Reviewing a minibinder against the single-stranded DNA-binding protein of Chryseobacterium artocarpi

The surface this minibinder covers is a set of strands, a neighbouring helix and part of the C-terminal tail of the single-stranded DNA-binding protein from Chryseobacterium artocarpi. The binder has 76 residues and three helices. All structures and effects described here are computed, and none is measured by experiment.

Target sequence: MNISGTLTRDAIVSTTPTGKEVVNFSIAVNDHYRDKDGNRVERTTFIDCAYWVTAKAAEWLVKGLYVQVFGDLSVRAWLDKDGKARAGINFHTWAIDPVGRFGKKEAQTVQASTAQTSKEPVTVGDDDNLPF

Starting binder sequence: DHFLNRPPPKSPRELRRAFRRLYRASMRLARGDGDAREAARRMRRRFRRAKSFAERMMIYELAAGAYDYLAERARQ

Here is the predicted structure of the unmutated complex.
């Protein structure tokens, strides 16, 4: 499955007892619903993501970045010290697309808007005409 | 067969060639898997739009890691 959201803080790298590195980050997923009176109610869901492919990802997984993550969702539950039930949402991440550029300054609009005669070529191919 | 175990590309030409091979392998692996296909297409788009060797290398490593994980999962 895939989900999109904004990093709530900078990613953290942790190491397992076997020396495997994991990048942990949390994303905020926003949506809304209407209550019984027809009022719009905003809702934010926080999802804890773990990315095992490379620790280098932590260098650009910064607070405020909008990402799309691909992976597998799971739920864990436990009893706390007071016997109260707790639950958490975990996302095992195998792919990340750094879609957004929020919280990062880039040469975004000025170069694009002034490039009426921009240096081509920019090949924006999807899955058409792939060379062998 | 793990793309991340291969020697890293050292030049823009080698990197483009390596990414092309990775993309073709990714699309073959992702037949019938909509999320895997979408992930591969997004990485290709980002790779083509990237403005530096370092950015392209980062995208290659992300895409290779996704492929290696999915390929290993498919063998189970």
């Amino acid at each position: 499955m895939n989900i999109s959201g904004t990093l709530t803080r900078d990613a953290i790298v942790s190491t397992t007892p076997t020396g495997k590195e994991v990048v942990n980050f949390s994303i905020a997923v926003n949506d809304h619903y209407r209550d019984k009176d027809g009022n719009r109610v905003e809702r934010t869901t926080f999802i804890d993501c773990a990315y095992w492919v490379t620790a280098k990802a932590a260098e650009w997984l910064v607070k405020g970045l909008y990402v799309q993550v691909f992976g597998d969702l799971s739920v864990r539950a436990w009893l706390d010290k007071d016997g109260k039930a707790r639950a958490g949402i975990n996302f095992h991440t195998w792919a990340i697309d750094p879609v957004g550029r929020f919280g990062k300054k880039e040469a975004q609009t000025v170069q694009a808007s002034t490039a009426q005669t921009s240096k081509e070529p920019v090949t924006v191919g999807d899955d058409d005409n792939l060379p062998f | 067969d793990h793309f991340l175990n291969r020697p890293p590309p050292k030049s823009p030409r080698e990197l483009r060639r390596a990414f092309r091979r990775l993309y073709r392998a990714s699309m073959r692996l992702a037949r019938g898997d909509g999320d895997a296909r979408e992930a591969a297409r997004r990485m290709r788009r980002r790779f083509r739009r990237a403005k530096s060797f370092a950015e392209r290398m980062m995208i290659y490593e992300l895409a290779a890691g996704a492929y290696d994980y999915l390929a290993e999962r498919a063998r189970q």

At the start, binder helix 2 lies across target M1, F70, W94 and D97. Helix 3 also covers W94 and extends to target K56 and W60, while helix 1 meets L130 and F132 of the tail. Each variant is compared with the working design, the best sequence up to that point. Mutations always refer to the binder.

Scoring E61D suggests poorer binding to the target. In helix 3, E61 forms a salt bridge with target K56. Aspartate keeps the charge but is one methylene shorter, and it rests against target W60 instead. The binder shifts, gaining some contacts while its A66 leaves target W94. The shorter reach probably costs the bridge, and E61 stays.

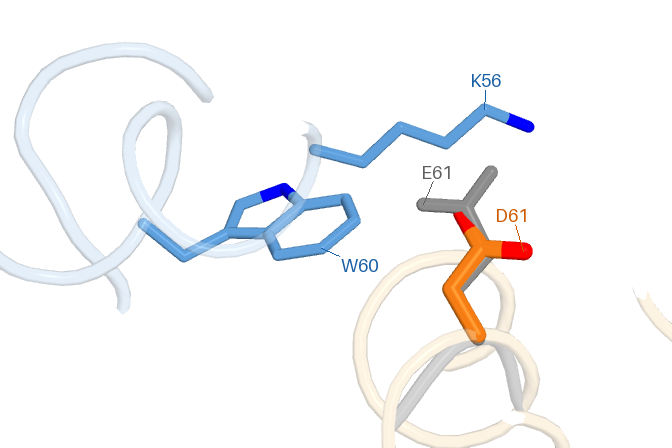
E61D beside target K56 and W60, with the old side chain in gray, the new one in orange and target residues in blue. Dashes in these pictures mark polar contacts in a single prediction; a bond that most other predictions lack is treated as absent in the text.

The complex with the binder bearing E38P is predicted to be far looser than with the working design. E38 in helix 2 lies against target F70, whereas proline finds no lasting contact. The binder moves, and its D35 loses target M1 and N2. Proline lacks a backbone amide hydrogen and may distort this part of the helix. It is dropped.

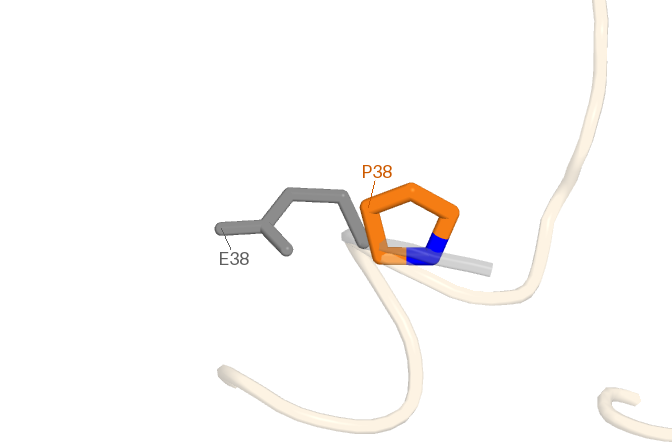
E38P, with no target residue near enough to be drawn.

With D35G+R42K on the binder, predicted binding is sharply down. In the working design, D35 hydrogen-bonds to target N2 and the M1 backbone, and R42 bonds to target Q68 and pairs with D97. The variant cannot be placed reliably on the target, so its contacts are unknown and neither mutation can be blamed alone. Both are set aside.

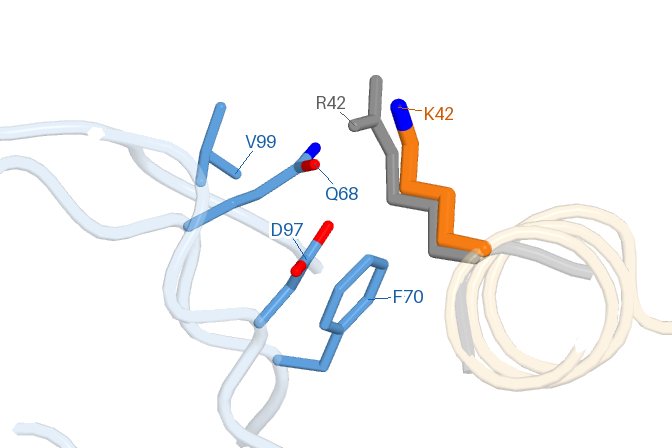
R42K laid onto the earlier pose, with target Q68, F70, D97 and V99.

Scoring A39Y+E55T suggests far better binding. A39 in helix 2 touches target F70 and W94. Tyrosine gives up W94 but spans F70, A95, I96 and D97, and hydrogen-bonds to the I96 backbone. In helix 3, E55 has no steady partner and threonine only grazes target F102. The pose adjusts, bringing binder D35 against target F70. A ring that fills space and bonds to the strand is the likelier explanation, although the mutations are not tested apart. Both enter the working design.

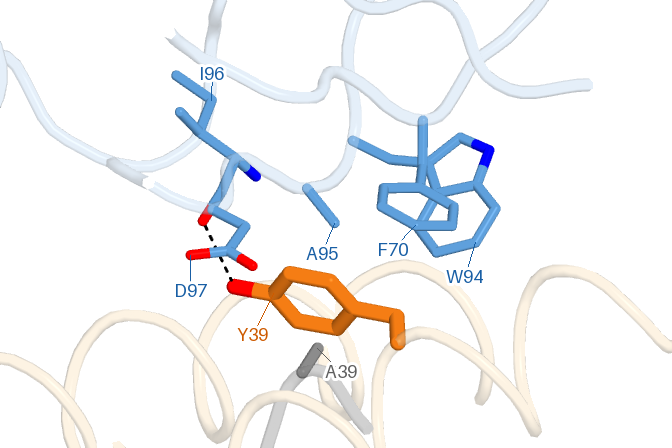
A39Y among target F70, W94, A95, I96 and D97.

The complex bearing R16S+R20Y is expected to be about as tight as that of the working design. Both positions are in helix 1. Serine loses the hydrogen bond from R16 to the backbone of target D128, while tyrosine keeps the contact R20 has with target F132 and adds P131. These changes may cancel or simply matter little, and neither is kept.

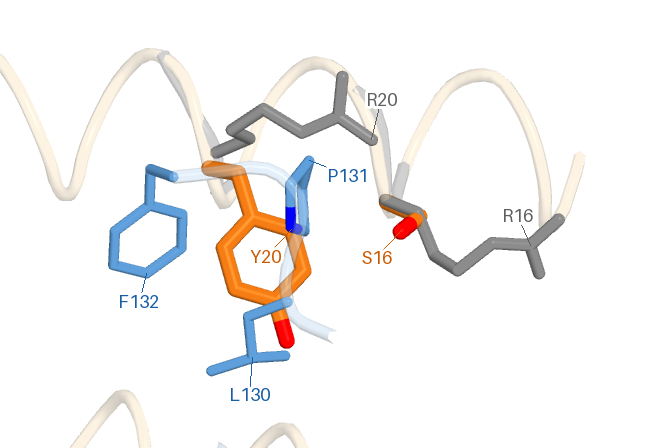
R16S+R20Y with target L130, P131 and F132.

K51R on the binder leaves predicted binding flat. This loop lysine only brushes target P121 and V122, and the arginine variant makes a backbone-to-backbone hydrogen bond with V122. Binder R48 meanwhile loses target F132. The exchange brings no evident benefit, so K51 remains.

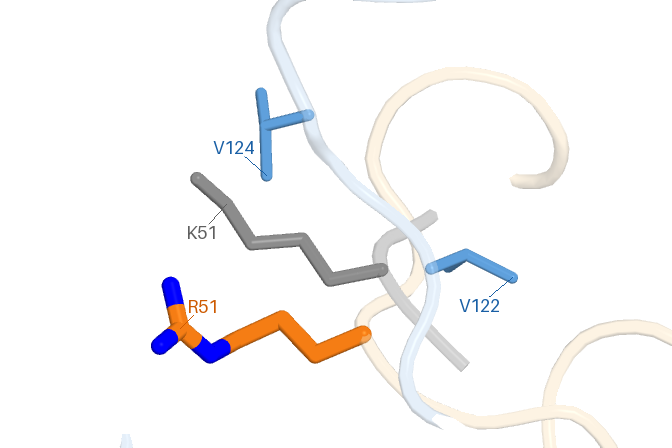
K51R near target V122 and V124.

Scoring R20D suggests essentially unchanged binding. Aspartate loses the contact between R20 and target F132, and as the pose shifts, binder F19, R44 and R48 leave that residue too. Shedding so much without a penalty implies that the tip of the tail contributes little. The mutation is not adopted.

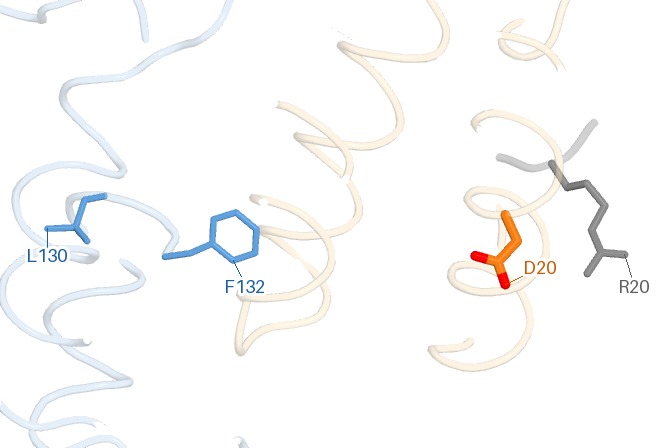
R20D with target L130 and F132.

The modelled complex bearing R16D is likely no different in strength from that of the working design. R16 touches target D128 and bonds to its backbone, and aspartate does neither. Even a charge reversal near this acidic stretch is tolerated, which suggests that the contact is dispensable. The working design stands.

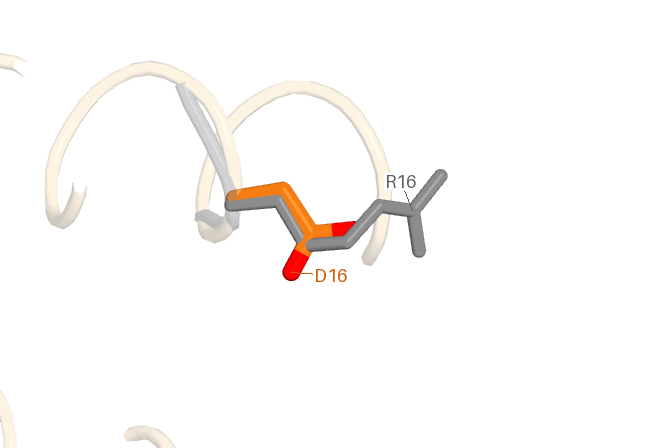
R16D, with no target residue within drawing distance.

With I59T+R73A on the binder, predicted binding is down. Both mutations remove helix 3 contacts: I59 against target F102, and the salt bridge from R73 to target D72. The pose shifts, and binder M58, L62 and A66 lose target R101, P98 and A95, respectively. The helix plausibly sits less snugly, but the share of each mutation is unknown. Neither is kept.

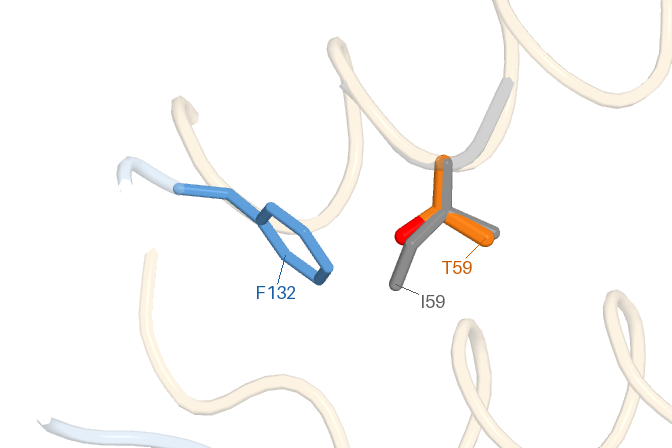
I59T shown with target F132.

Scoring F53R suggests no real change in binding. F53 in helix 3 only skims target V122, and arginine has no regular partner. The position appears too peripheral for the swap from aromatic to charged to matter, and F53 stays.

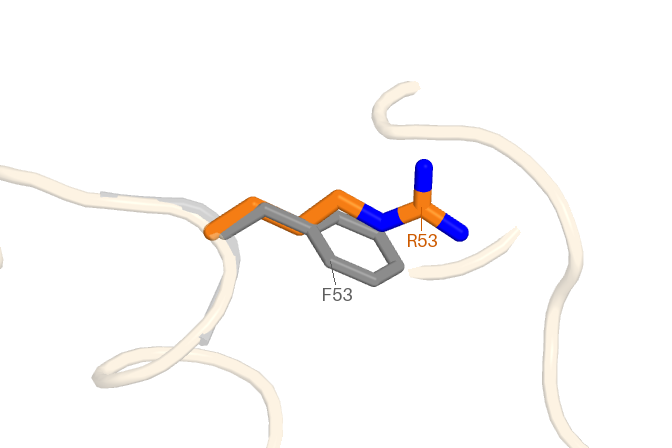
F53R, with no target residue close enough to show.

The complex bearing R42E is predicted to hold about as well as that of the working design. Glutamate gives up the hydrogen bond to target Q68 and the salt bridge to D97, and puts a negative charge beside that aspartate. This looks unfavorable, and the contacts do not explain why it is tolerated. R42 is retained.

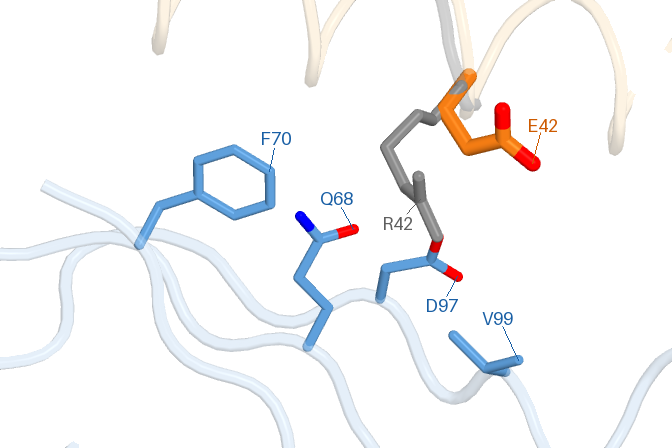
R42E beside target Q68, F70, D97 and V99.

R20E+R42K on the binder leaves computed binding level with the working design. Glutamate still touches target F132, and lysine keeps the hydrogen bond to target Q68 without the D97 salt bridge. Tolerance of lysine here points toward D35G as the trouble in D35G+R42K, though the background and the accompanying mutation differ. The pair is not carried forward.

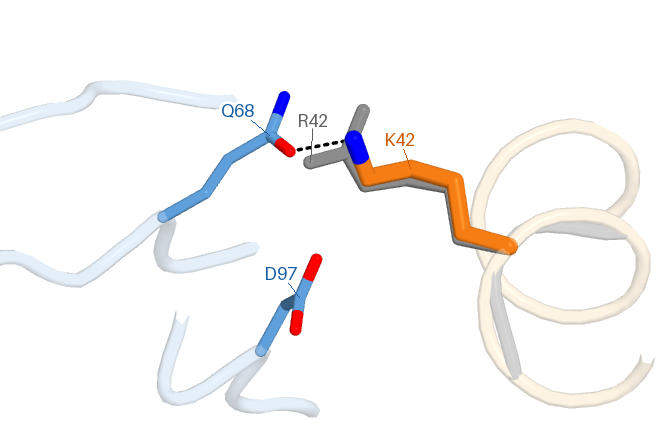
R42K with target Q68 and D97.

Scoring R20Y+R46E suggests poorer binding. R46 in helix 2 lies against target D97 and F102 and forms a salt bridge with the aspartate. Glutamate keeps only F102, and tyrosine at position 20 loses target F132 as the binder shifts. Since other variants tolerate changes at position 20, the charge reversal at 46 is the likelier cause, though it is not isolated. Both are dropped.

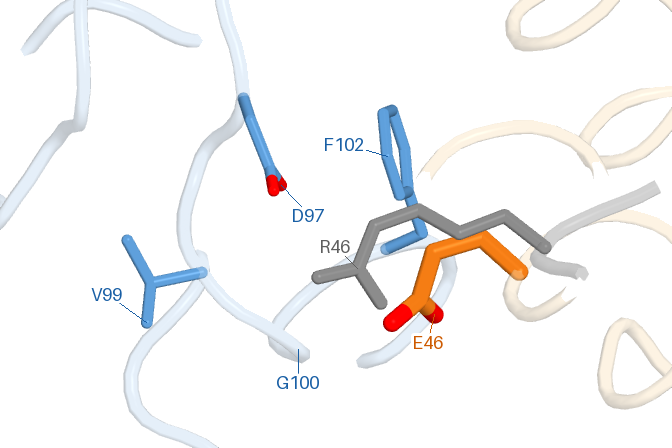
R46E with target D97, V99, G100 and F102.

The complex bearing R42Q+M43L is expected to be about as tight as that of the working design. Glutamine keeps a hydrogen bond to target Q68 and replaces the D97 salt bridge with a hydrogen bond. Leucine only just reaches target D97, against which M43 rests. The polar contacts may be adequate substitutes, but the working design stays as it is.

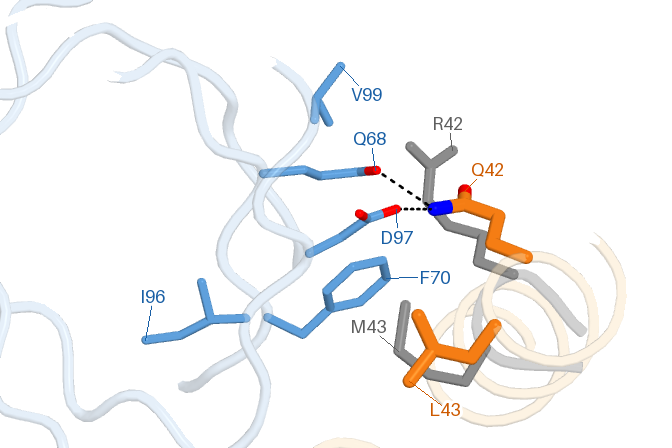
R42Q+M43L among target Q68, F70, I96, D97 and V99.

With D35E on the binder, predicted binding is up. D35 already hydrogen-bonds to target N2 and the M1 backbone. Glutamate keeps these bonds and adds one to the N2 backbone, still touching M1 and F70 while leaving W94. Elsewhere, binder E61 settles against target K56 and W60, and binder R73 loses its bridge to target D72. The extra methylene probably lets the carboxylate fit the target's N-terminus better. D35E joins the working design.

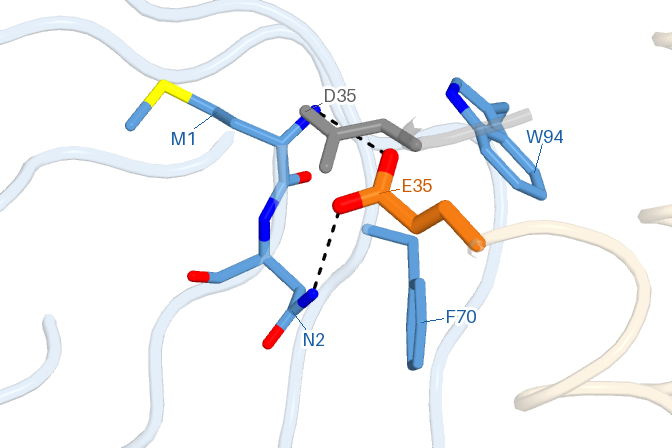
D35E with target M1, N2, F70 and W94.

The modelled complex bearing R42Q+R46Y is likely looser than that of the working design. Both arginines form salt bridges with target D97. Glutamine now loses target Q68 and hardly meets D97, while tyrosine stays against target D97 and F102 and hydrogen-bonds to the aspartate. A neutral hydrogen bond seems not to replace the positive charge. The earlier tolerance of R42Q hints at position 46, though the combined loss may be what matters. Both arginines stay.

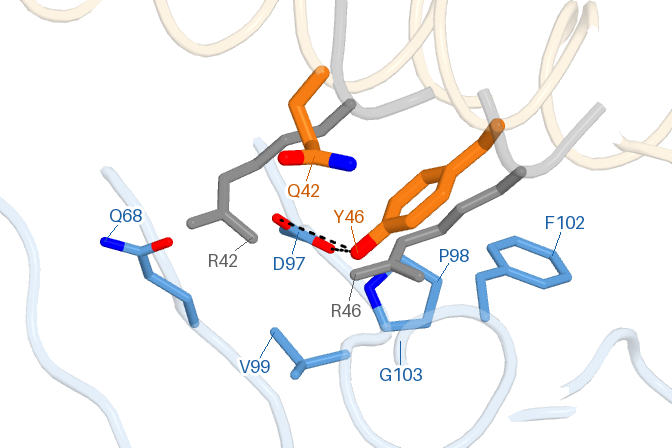
R42Q+R46Y with target Q68, D97, P98, V99, F102 and G103.

Scoring R20A suggests that binding is about unchanged. Alanine keeps the contact with target F132 and adds P131, and binder R56 gains a salt bridge with target D127. Rearranging contacts along the tail again seems to count for little, and R20 remains.

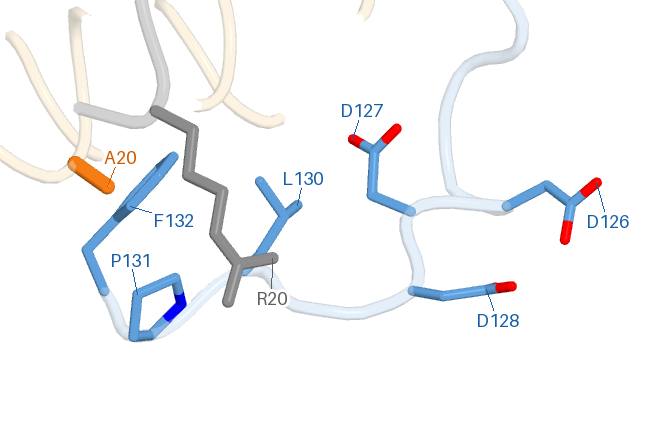
R20A near target D126, D127, D128, L130, P131 and F132.

The best design overall is D35E+A39Y+E55T. It is predicted to bind far better than the starting design, and its interface is modelled with confidence.

Final binder sequence: DHFLNRPPPKSPRELRRAFRRLYRASMRLARGDGEAREYARRMRRRFRRAKSFATRMMIYELAAGAYDYLAERARQ

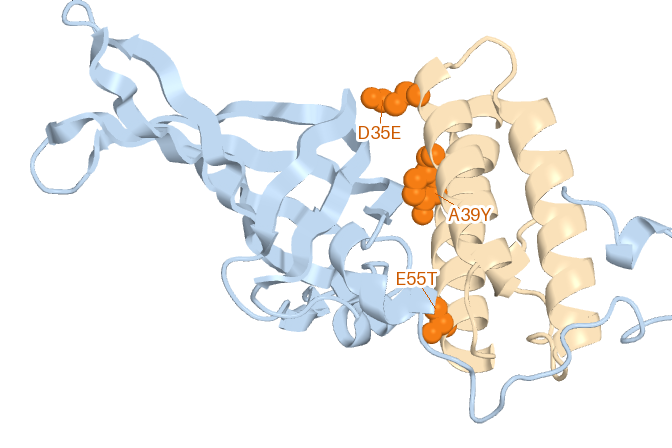
The whole final complex, with the target in pale blue, the binder in pale orange and the side chains that differ from the start as orange spheres.

The predictions favor a binder whose helix 2 fits closely against the target's strands. That means glutamate at position 35 to reach target M1 and N2, and tyrosine at 39, tested only alongside T55, to cover target F70 and bond to the I96 backbone. Arginine appears preferable at 46, beside target D97 and F102, whereas position 42 can accept lysine, glutamine or glutamate when Y39 and R46 are present.

On helix 3, the predictions favor the full reach of glutamate at 61 toward target K56. The best model also has hydrophobic M58, I59 and L62 over target W60, P98 and F102, and A66, Y69 and L70 around target W94, though of these only I59 is varied. Changes at binder positions 16, 20, 51 and 53, which face the tail, offer no predicted gain. The changes to avoid are proline at 38 and aspartate at 61 and, on the evidence of paired mutations, glycine at 35, loss of the positive charge at 46, and I59T together with R73A.